Designing a Minibinder Against the Pilus Assembly Protein CpaE

The target is the pilus assembly protein CpaE from Propionibacteriales, or possibly one domain of it. Its site is built from strands and loops. The strands supply hydrophobic residues such as Phe24, Phe36, Leu37, Val43 and Phe56, while the loops mix nonpolar side chains with acidic ones such as Glu30, Asp33 and Asp65.

Target sequence: MISRELARELQPYLRWQPRNGDEFFIPQPEIADSIFLVSDMVVELVTRDNDTRFHFNGTVEWALDSVQVGQVIWLPREDQLRTLLGDHFLSLDAGPDGFVVAVSGPGHAMHTPPEPEAADAYARALLHVVGHGDSQASNQRASKAR

Starting binder, a helical protein of 78 residues: SEEERELEEIRRFIREHPRQVLALLFMSEEFHEEVEDVFMNGSEEEIIELLERMLERKSEKFLRLMRWAIRKHRERNQ

Here is the predicted structure of the unmutated complex.
């Protein structure tokens, strides 16, 4: 799983469209260590004339209406991070010191430091790509770096 | 004691908003599996009974979720 620190650093660069099963956390000290799942299923027990029924609603729902999507931080999965890298991605390598992701950059491939989790390696690679803000690099063919 | 006052405050919140508390726990990765059956099939009485049993365990994460939920609920009513 991506670290909360890397997810926070990525958050300003990502346009999250929440979908069922996506993971997030709430960056408030009381509960920042809790992980939540987006649920399509909203269960509201509605009582009418002694009859209680479940009501299911919509795409992105909160159990407590006090929390809005803008108040949370997405924890993208490994597959989502790989997809976000797109054509910048060159390789993922597993070694004794962890996972290393290589991405295309100006002049040559950039390799992440080794990470114990592949998701963090992808996330560091993505942060390099989006943090340098070079959309011009996306128009170049990926280097043969391997 | 302050601990006893907090536990009573949480117990009252559970009794006043059982379905909202249950839905929060259902969305929580840590508690999802424990509450899933009652979320899907439970009566209000069964929901309150489960939540009070969970409160009695005094899990640190559970208590933090309840404190946060109580604070957010009160902020919305201002």

Every structure and every effect on binding described here comes from computation, not experiment. Each variant is made from, and compared with, the best design so far, called the template. Residues belong to the binder unless marked as the target's.

The first variant combines Ala23 to Val with Glu29 to Pro, and the predicted effect on binding is strongly unfavorable. No reliable bound arrangement emerges. In the template, Ala23 in helix 2 has no steady partner, whereas Glu29, in the following loop, forms a backbone hydrogen bond with target Ile35. Proline lacks an amide hydrogen and restricts the backbone, so it may disrupt this pairing, although valine could share the blame.

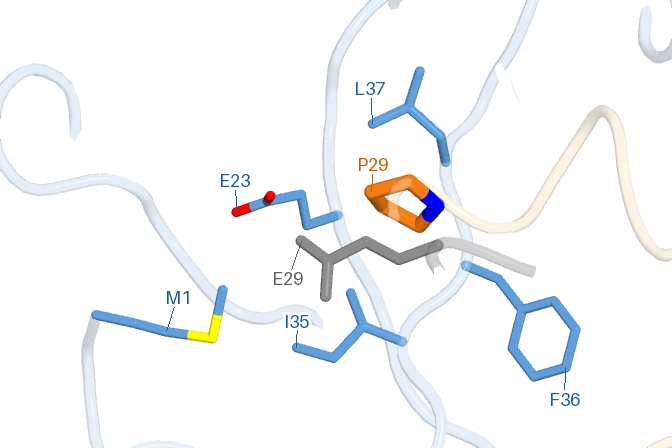
Glu29 to Pro near target Glu23, Ile35 and Leu37, with the old side chain gray, the new one orange and target residues blue. In every panel, a dashed line is a polar contact in that particular model; the discussion ignores those that don't recur across predictions.

With Ala23 to Gln alone, binding is expected to stay level with the template. The longer side chain reaches target Val42, but an added contact need not bring an advantage, and the template is unchanged.

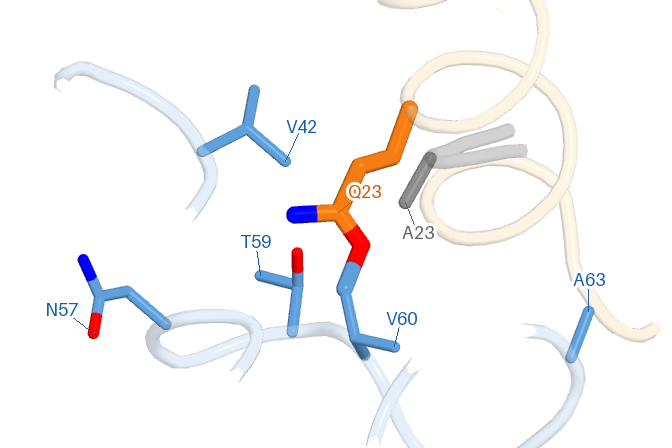
Ala23 to Gln, with target Val42, Asn57 and Thr59.

If Asn41 to Lys is introduced, the predicted verdict is no real change. Neither residue at this helix 3 position touches the target consistently, so the new charge has no evident partner. The edit is not kept.

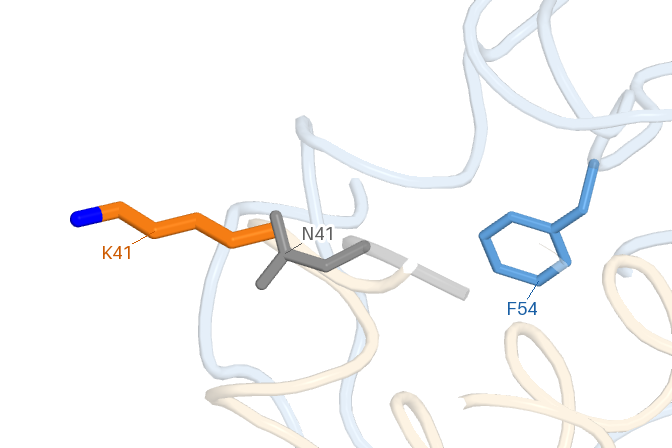
Asn41 to Lys, with target Phe54.

Three edits in helix 5, Lys61 to Trp, Trp68 to Tyr and Lys72 to Arg, are together predicted to be unfavorable and are dropped. Trp68 lies against target Ile26, Glu30, Ile31 and Leu64 and hydrogen bonds to target Gln28. The smaller tyrosine retains only the two isoleucines. Trp61 gains contact with target Asp33 and Ser34, and position 72 remains peripheral. Losing the broad indole ring at 68 is a plausible cause, though it is not tested separately.

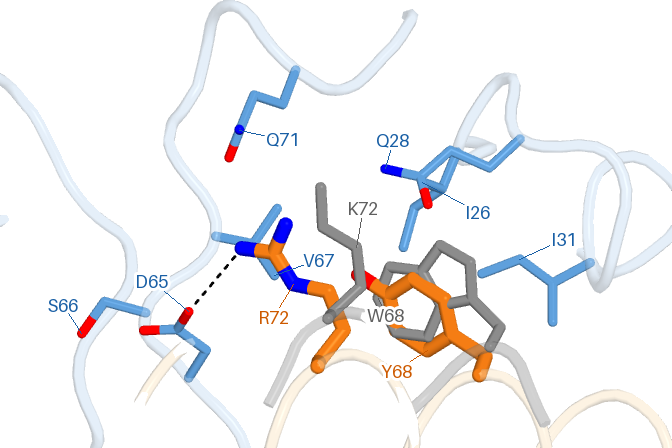
Trp68 to Tyr and Lys72 to Arg, with target Ile26, Gln28, Ile31 and Ser66.

Once Glu29 to Lys and Arg64 to Gly are made together, binding is expected to increase. Glu29 places a negative charge close to target Glu23. Lysine replaces that repulsion with a salt bridge, preserves the backbone bond to target Ile35 and also lies against target Leu37. Gly64, in helix 5, gives up a salt bridge to target Asp33, so the charge reversal seems the likelier source of the gain. This variant becomes the template, with both edits.

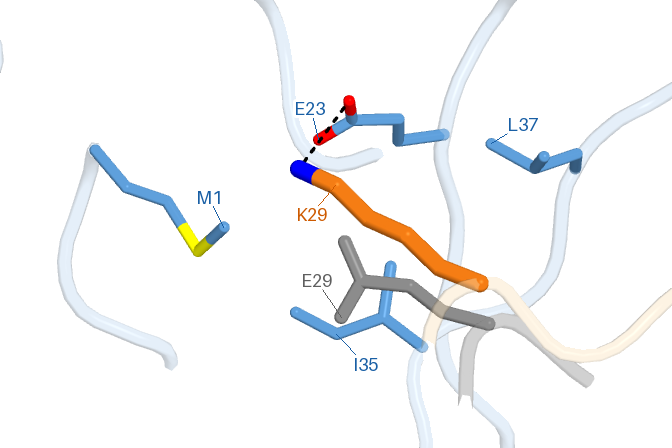
Glu29 to Lys, with target Glu23, Ile35 and Leu37.

If Phe26 to Asn, Arg71 to Glu and Arg76 to Ser are introduced, the predicted verdict is severe impairment. All three positions lose their steady contacts. Phe26 in helix 2 had covered target Met41 and Val42. In helix 5, Arg71 had bonded to target Gln28 and Glu30, and Arg76 had formed a salt bridge with target Asp65. Stripping away both hydrophobic cover and complementary charge probably explains the loss, and the template stays.

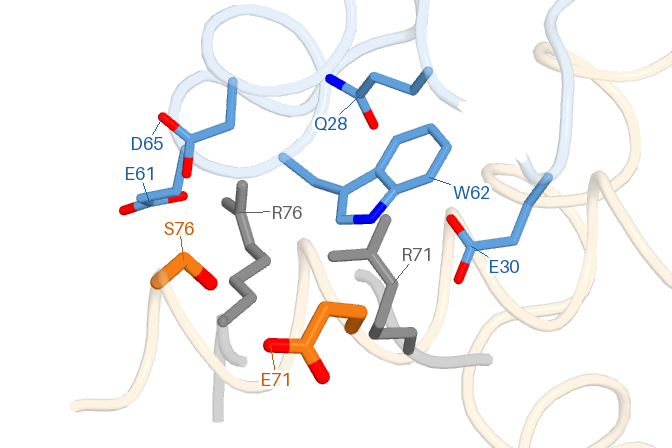
Arg76 to Ser and Arg71 to Glu, with target Gln28, Glu30, Trp62 and Asp65.

The pair His32 to Glu and Lys72 to Asn is predicted to be highly unfavorable and is discarded. His32 in helix 3 rests on target Leu37, which glutamate only grazes, while Asn72 gains a hydrogen bond to target Ser66. These small changes hardly explain so large a loss. The pair does make the binder more negative, which may suit this acidic site poorly.

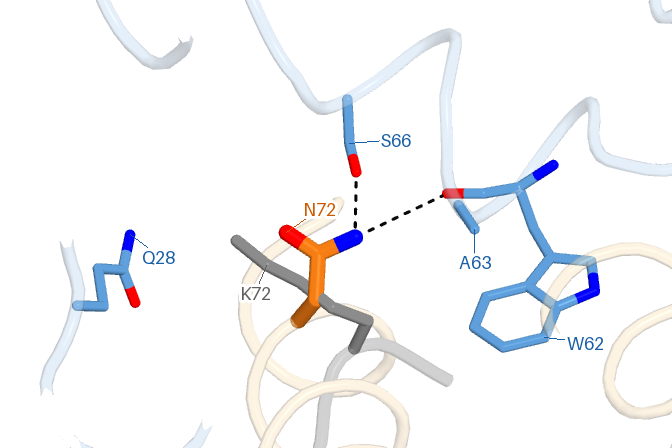
Lys72 to Asn, with target Gln28, Trp62, Ala63 and Ser66.

With Met27 to Tyr and Ser28 to Ala, binding is expected to fall far below that of the template. Met27, at the end of helix 2, fits against target Val42, Val43 and Phe56. Tyrosine keeps the backbone hydrogen bond to target Leu37 but loses all three of those contacts, suggesting that a rigid ring cannot go where flexible methionine does. Ala28 settles against target Phe36 without rescuing the variant, and neither edit is retained.

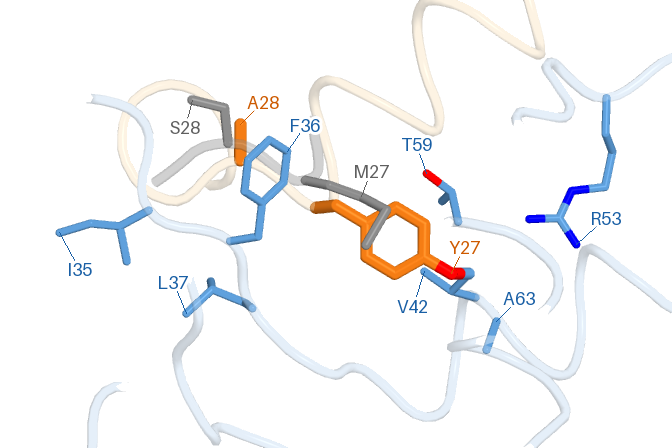
Met27 to Tyr and Ser28 to Ala, with target Phe36, Leu37 and Val42.

If Ala23 to Gln is introduced into the present template, the predicted verdict is essentially no change. Position 23 trades a contact with target Val60 for one with target Val42, and Gln20 leaves target Thr59. The exchange appears to be even, and the template stands.

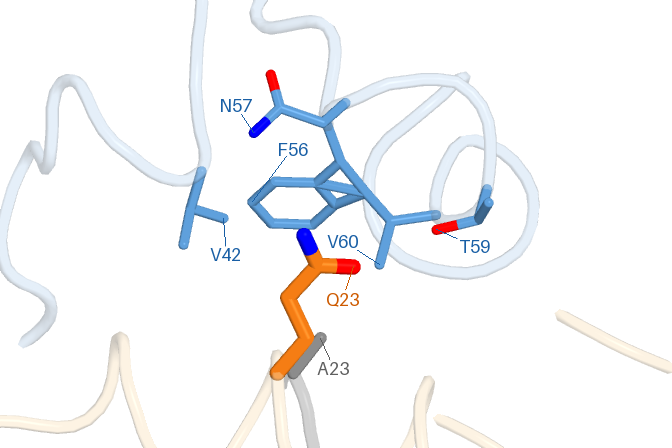
Ala23 to Gln, with target Val42, Phe56, Thr59 and Val60.

The combination of Leu24 to Ala, Met27 to Gln and Phe39 to Tyr is predicted to be very unfavorable and is set aside. Position 24 touches the target only lightly either way, and position 39 holds on to target Val42. Gln27, like tyrosine before it, keeps the backbone bond but leaves target Val42, Val43 and Phe56, meeting target Leu64 instead. Glutamine is close to methionine in length but polar, so the two variants together suggest that this patch needs both a suitable shape and a nonpolar surface.

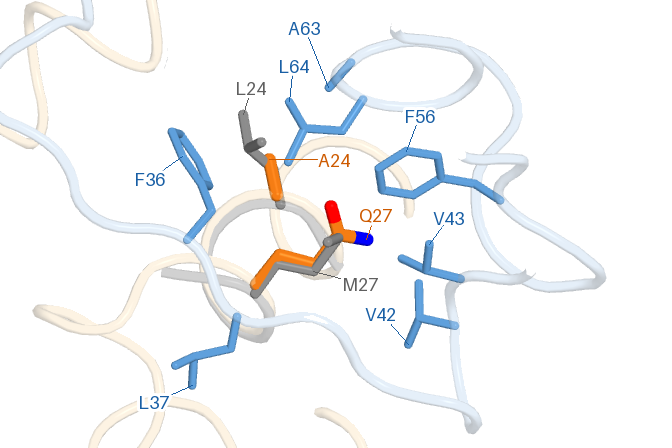
Met27 to Gln and Leu24 to Ala, with target Phe36, Val42, Val43, Phe56 and Leu64.

Once Phe13 to Leu is considered, binding is expected to remain about level. Both side chains reach from helix 1 to target Trp62, so an aromatic ring seems unnecessary for this contact. The template keeps Phe13.

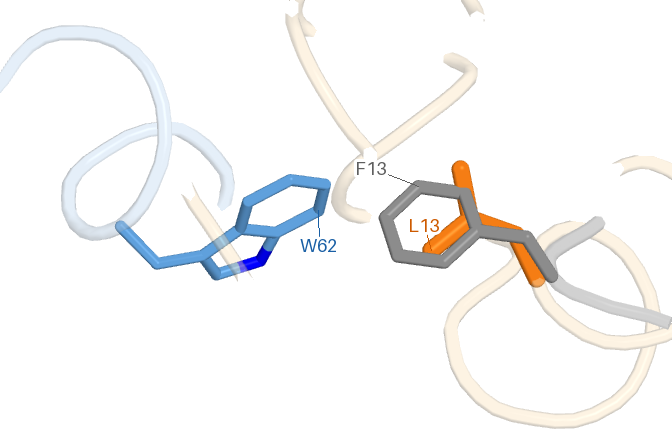
Phe13 to Leu, with target Trp62.

If Arg19 to Pro and Lys29 to Gln are introduced, the predicted verdict is little change, and neither is adopted. Arg19 in helix 2 only brushes target Thr59, so proline has little contact to lose. Gln29 replaces the salt bridge to target Glu23 with a hydrogen bond and maintains the backbone pairing. This hints that avoiding a negative charge here matters more than supplying a positive one.

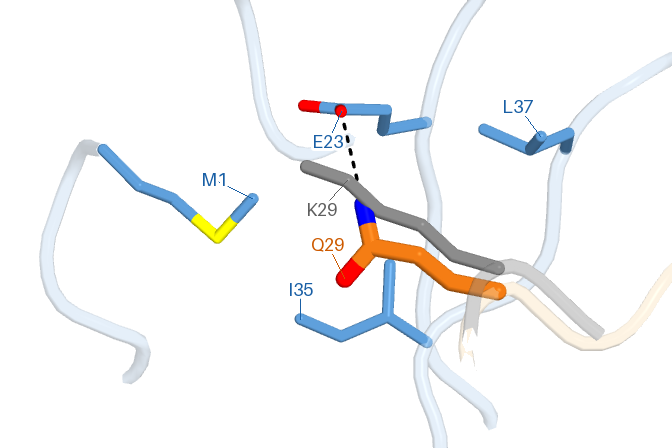
Lys29 to Gln, with target Glu23, Ile35 and Leu37.

Lys29 to Arg is predicted to have no appreciable effect. Arginine preserves both the salt bridge to target Glu23 and the backbone bond to target Ile35, as befits a conservative edit. Lysine stays in the template.

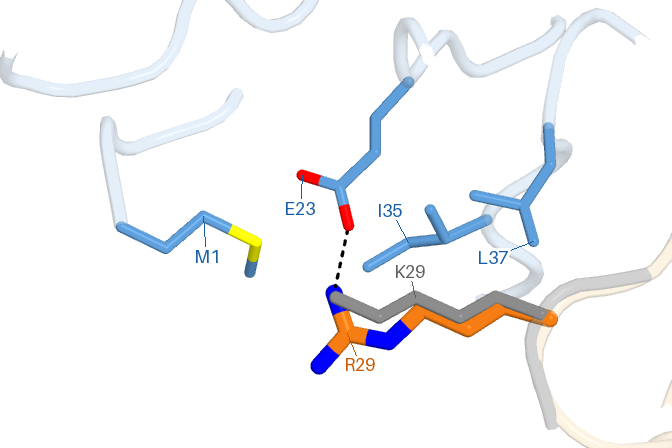
Lys29 to Arg, with target Met1, Glu23, Ile35 and Leu37.

When Ala23 to Gln is joined by Arg53 to Glu and Lys61 to Arg, binding is expected to rise above that of the template. Gln23 touches target Val42 and Thr59 in place of target Val60, and position 53 in helix 4 stays clear of the interface. Lys61 merely lay against target Asp33, whereas arginine hydrogen bonds to that residue's backbone. Since Gln23 alone made no difference, this bond is a reasonable candidate, but the gain can be assigned only to the trio. All three edits enter the template.

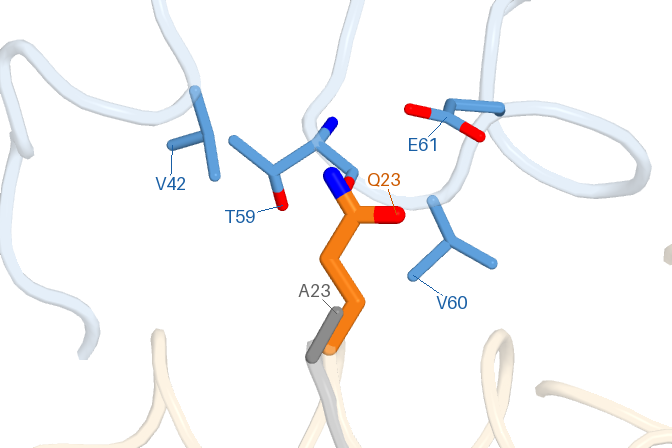
Ala23 to Gln, with target Val42, Thr59, Val60 and Glu61.

If Leu65 to Ile is introduced, the predicted verdict is improvement. Leucine at this helix 5 position contacts only target Phe36, while isoleucine also reaches target Ile31 and Ser34. Elsewhere, Leu24, Met27 and Ser28 gain contacts with target phenylalanines, though a few other contacts lapse. The two isomers are equal in size, so branching nearer the backbone probably fits this surface better. The edit is carried into the template.

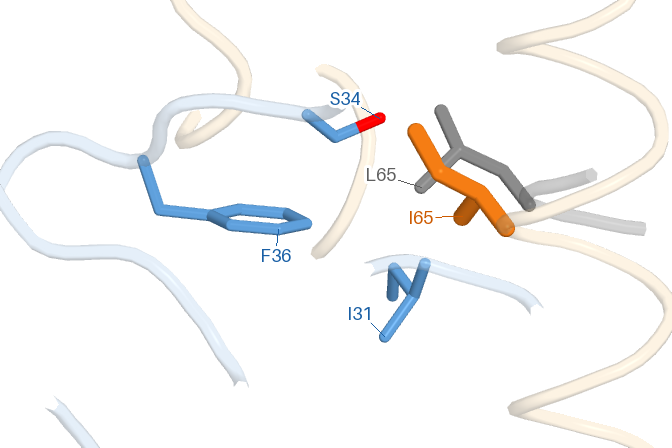
Leu65 to Ile, with target Ile31, Ser34 and Phe36.

Together, Glu33 to Asp, Met40 to Arg and His73 to Ile are predicted to be about neutral and are not kept. In helix 3, position 33 has no steady partner and position 40 still touches target Met41. Position 73 in helix 5 still meets target Ala63. These contacts seem to tolerate quite different side chains.

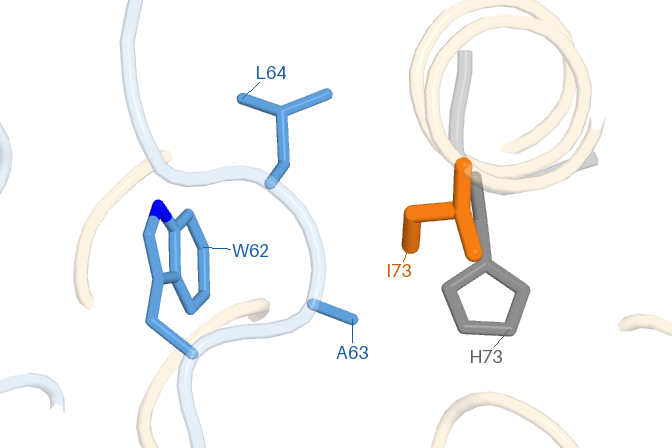
His73 to Ile, with target Trp62, Ala63 and Leu64.

The best design therefore carries Ala23 to Gln, Glu29 to Lys, Arg53 to Glu, Lys61 to Arg, Arg64 to Gly and Leu65 to Ile. It is predicted to bind far better than the starting binder, with a confidently modelled interface.

Final sequence: SEEERELEEIRRFIREHPRQVLQLLFMSKEFHEEVEDVFMNGSEEEIIELLEEMLERKSERFLGIMRWAIRKHRERNQ

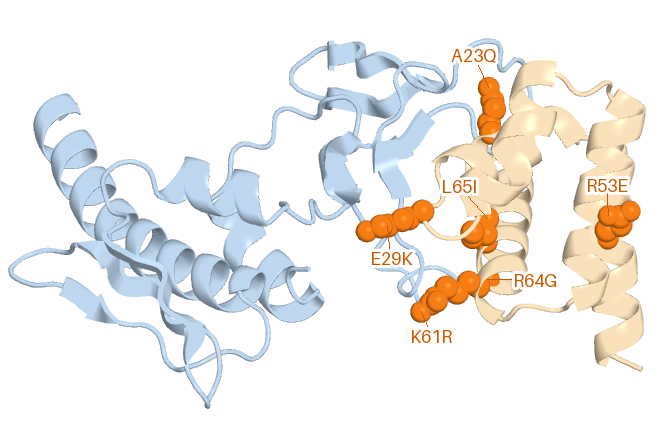
The final complex, with the target pale blue, the binder pale orange and side chains that differ from the start as orange spheres.

Against this target, the predictions favor a hydrophobic center anchored by backbone hydrogen bonds from binder positions 27 and 29 to target Leu37 and Ile35. Position 27 appears to suit flexible, nonpolar methionine, which covers target Phe24, Val42, Val43 and Phe56. Beside it, Phe26 lies over target Met41 and Val42. On helix 5, the models favor isoleucine at 65, the only gain traced to a single edit, and a broad tryptophan at 68 against target Ile26, Ile31 and Leu64.

Around this center, they favor partners for the target's acidic residues: lysine, arginine or glutamine at 29 facing target Glu23, arginines at 71 and 76 facing target Glu30 and Asp65, and possibly arginine at 61 for the backbone of target Asp33. Positions 13, 33, 40, 41 and 73 appear more permissive. The predictions argue against glutamate or proline at 29, tyrosine or glutamine at 27, smaller residues at 26 or 68, and edits that make the binding face more acidic, although each of these warnings rests on variants with several edits.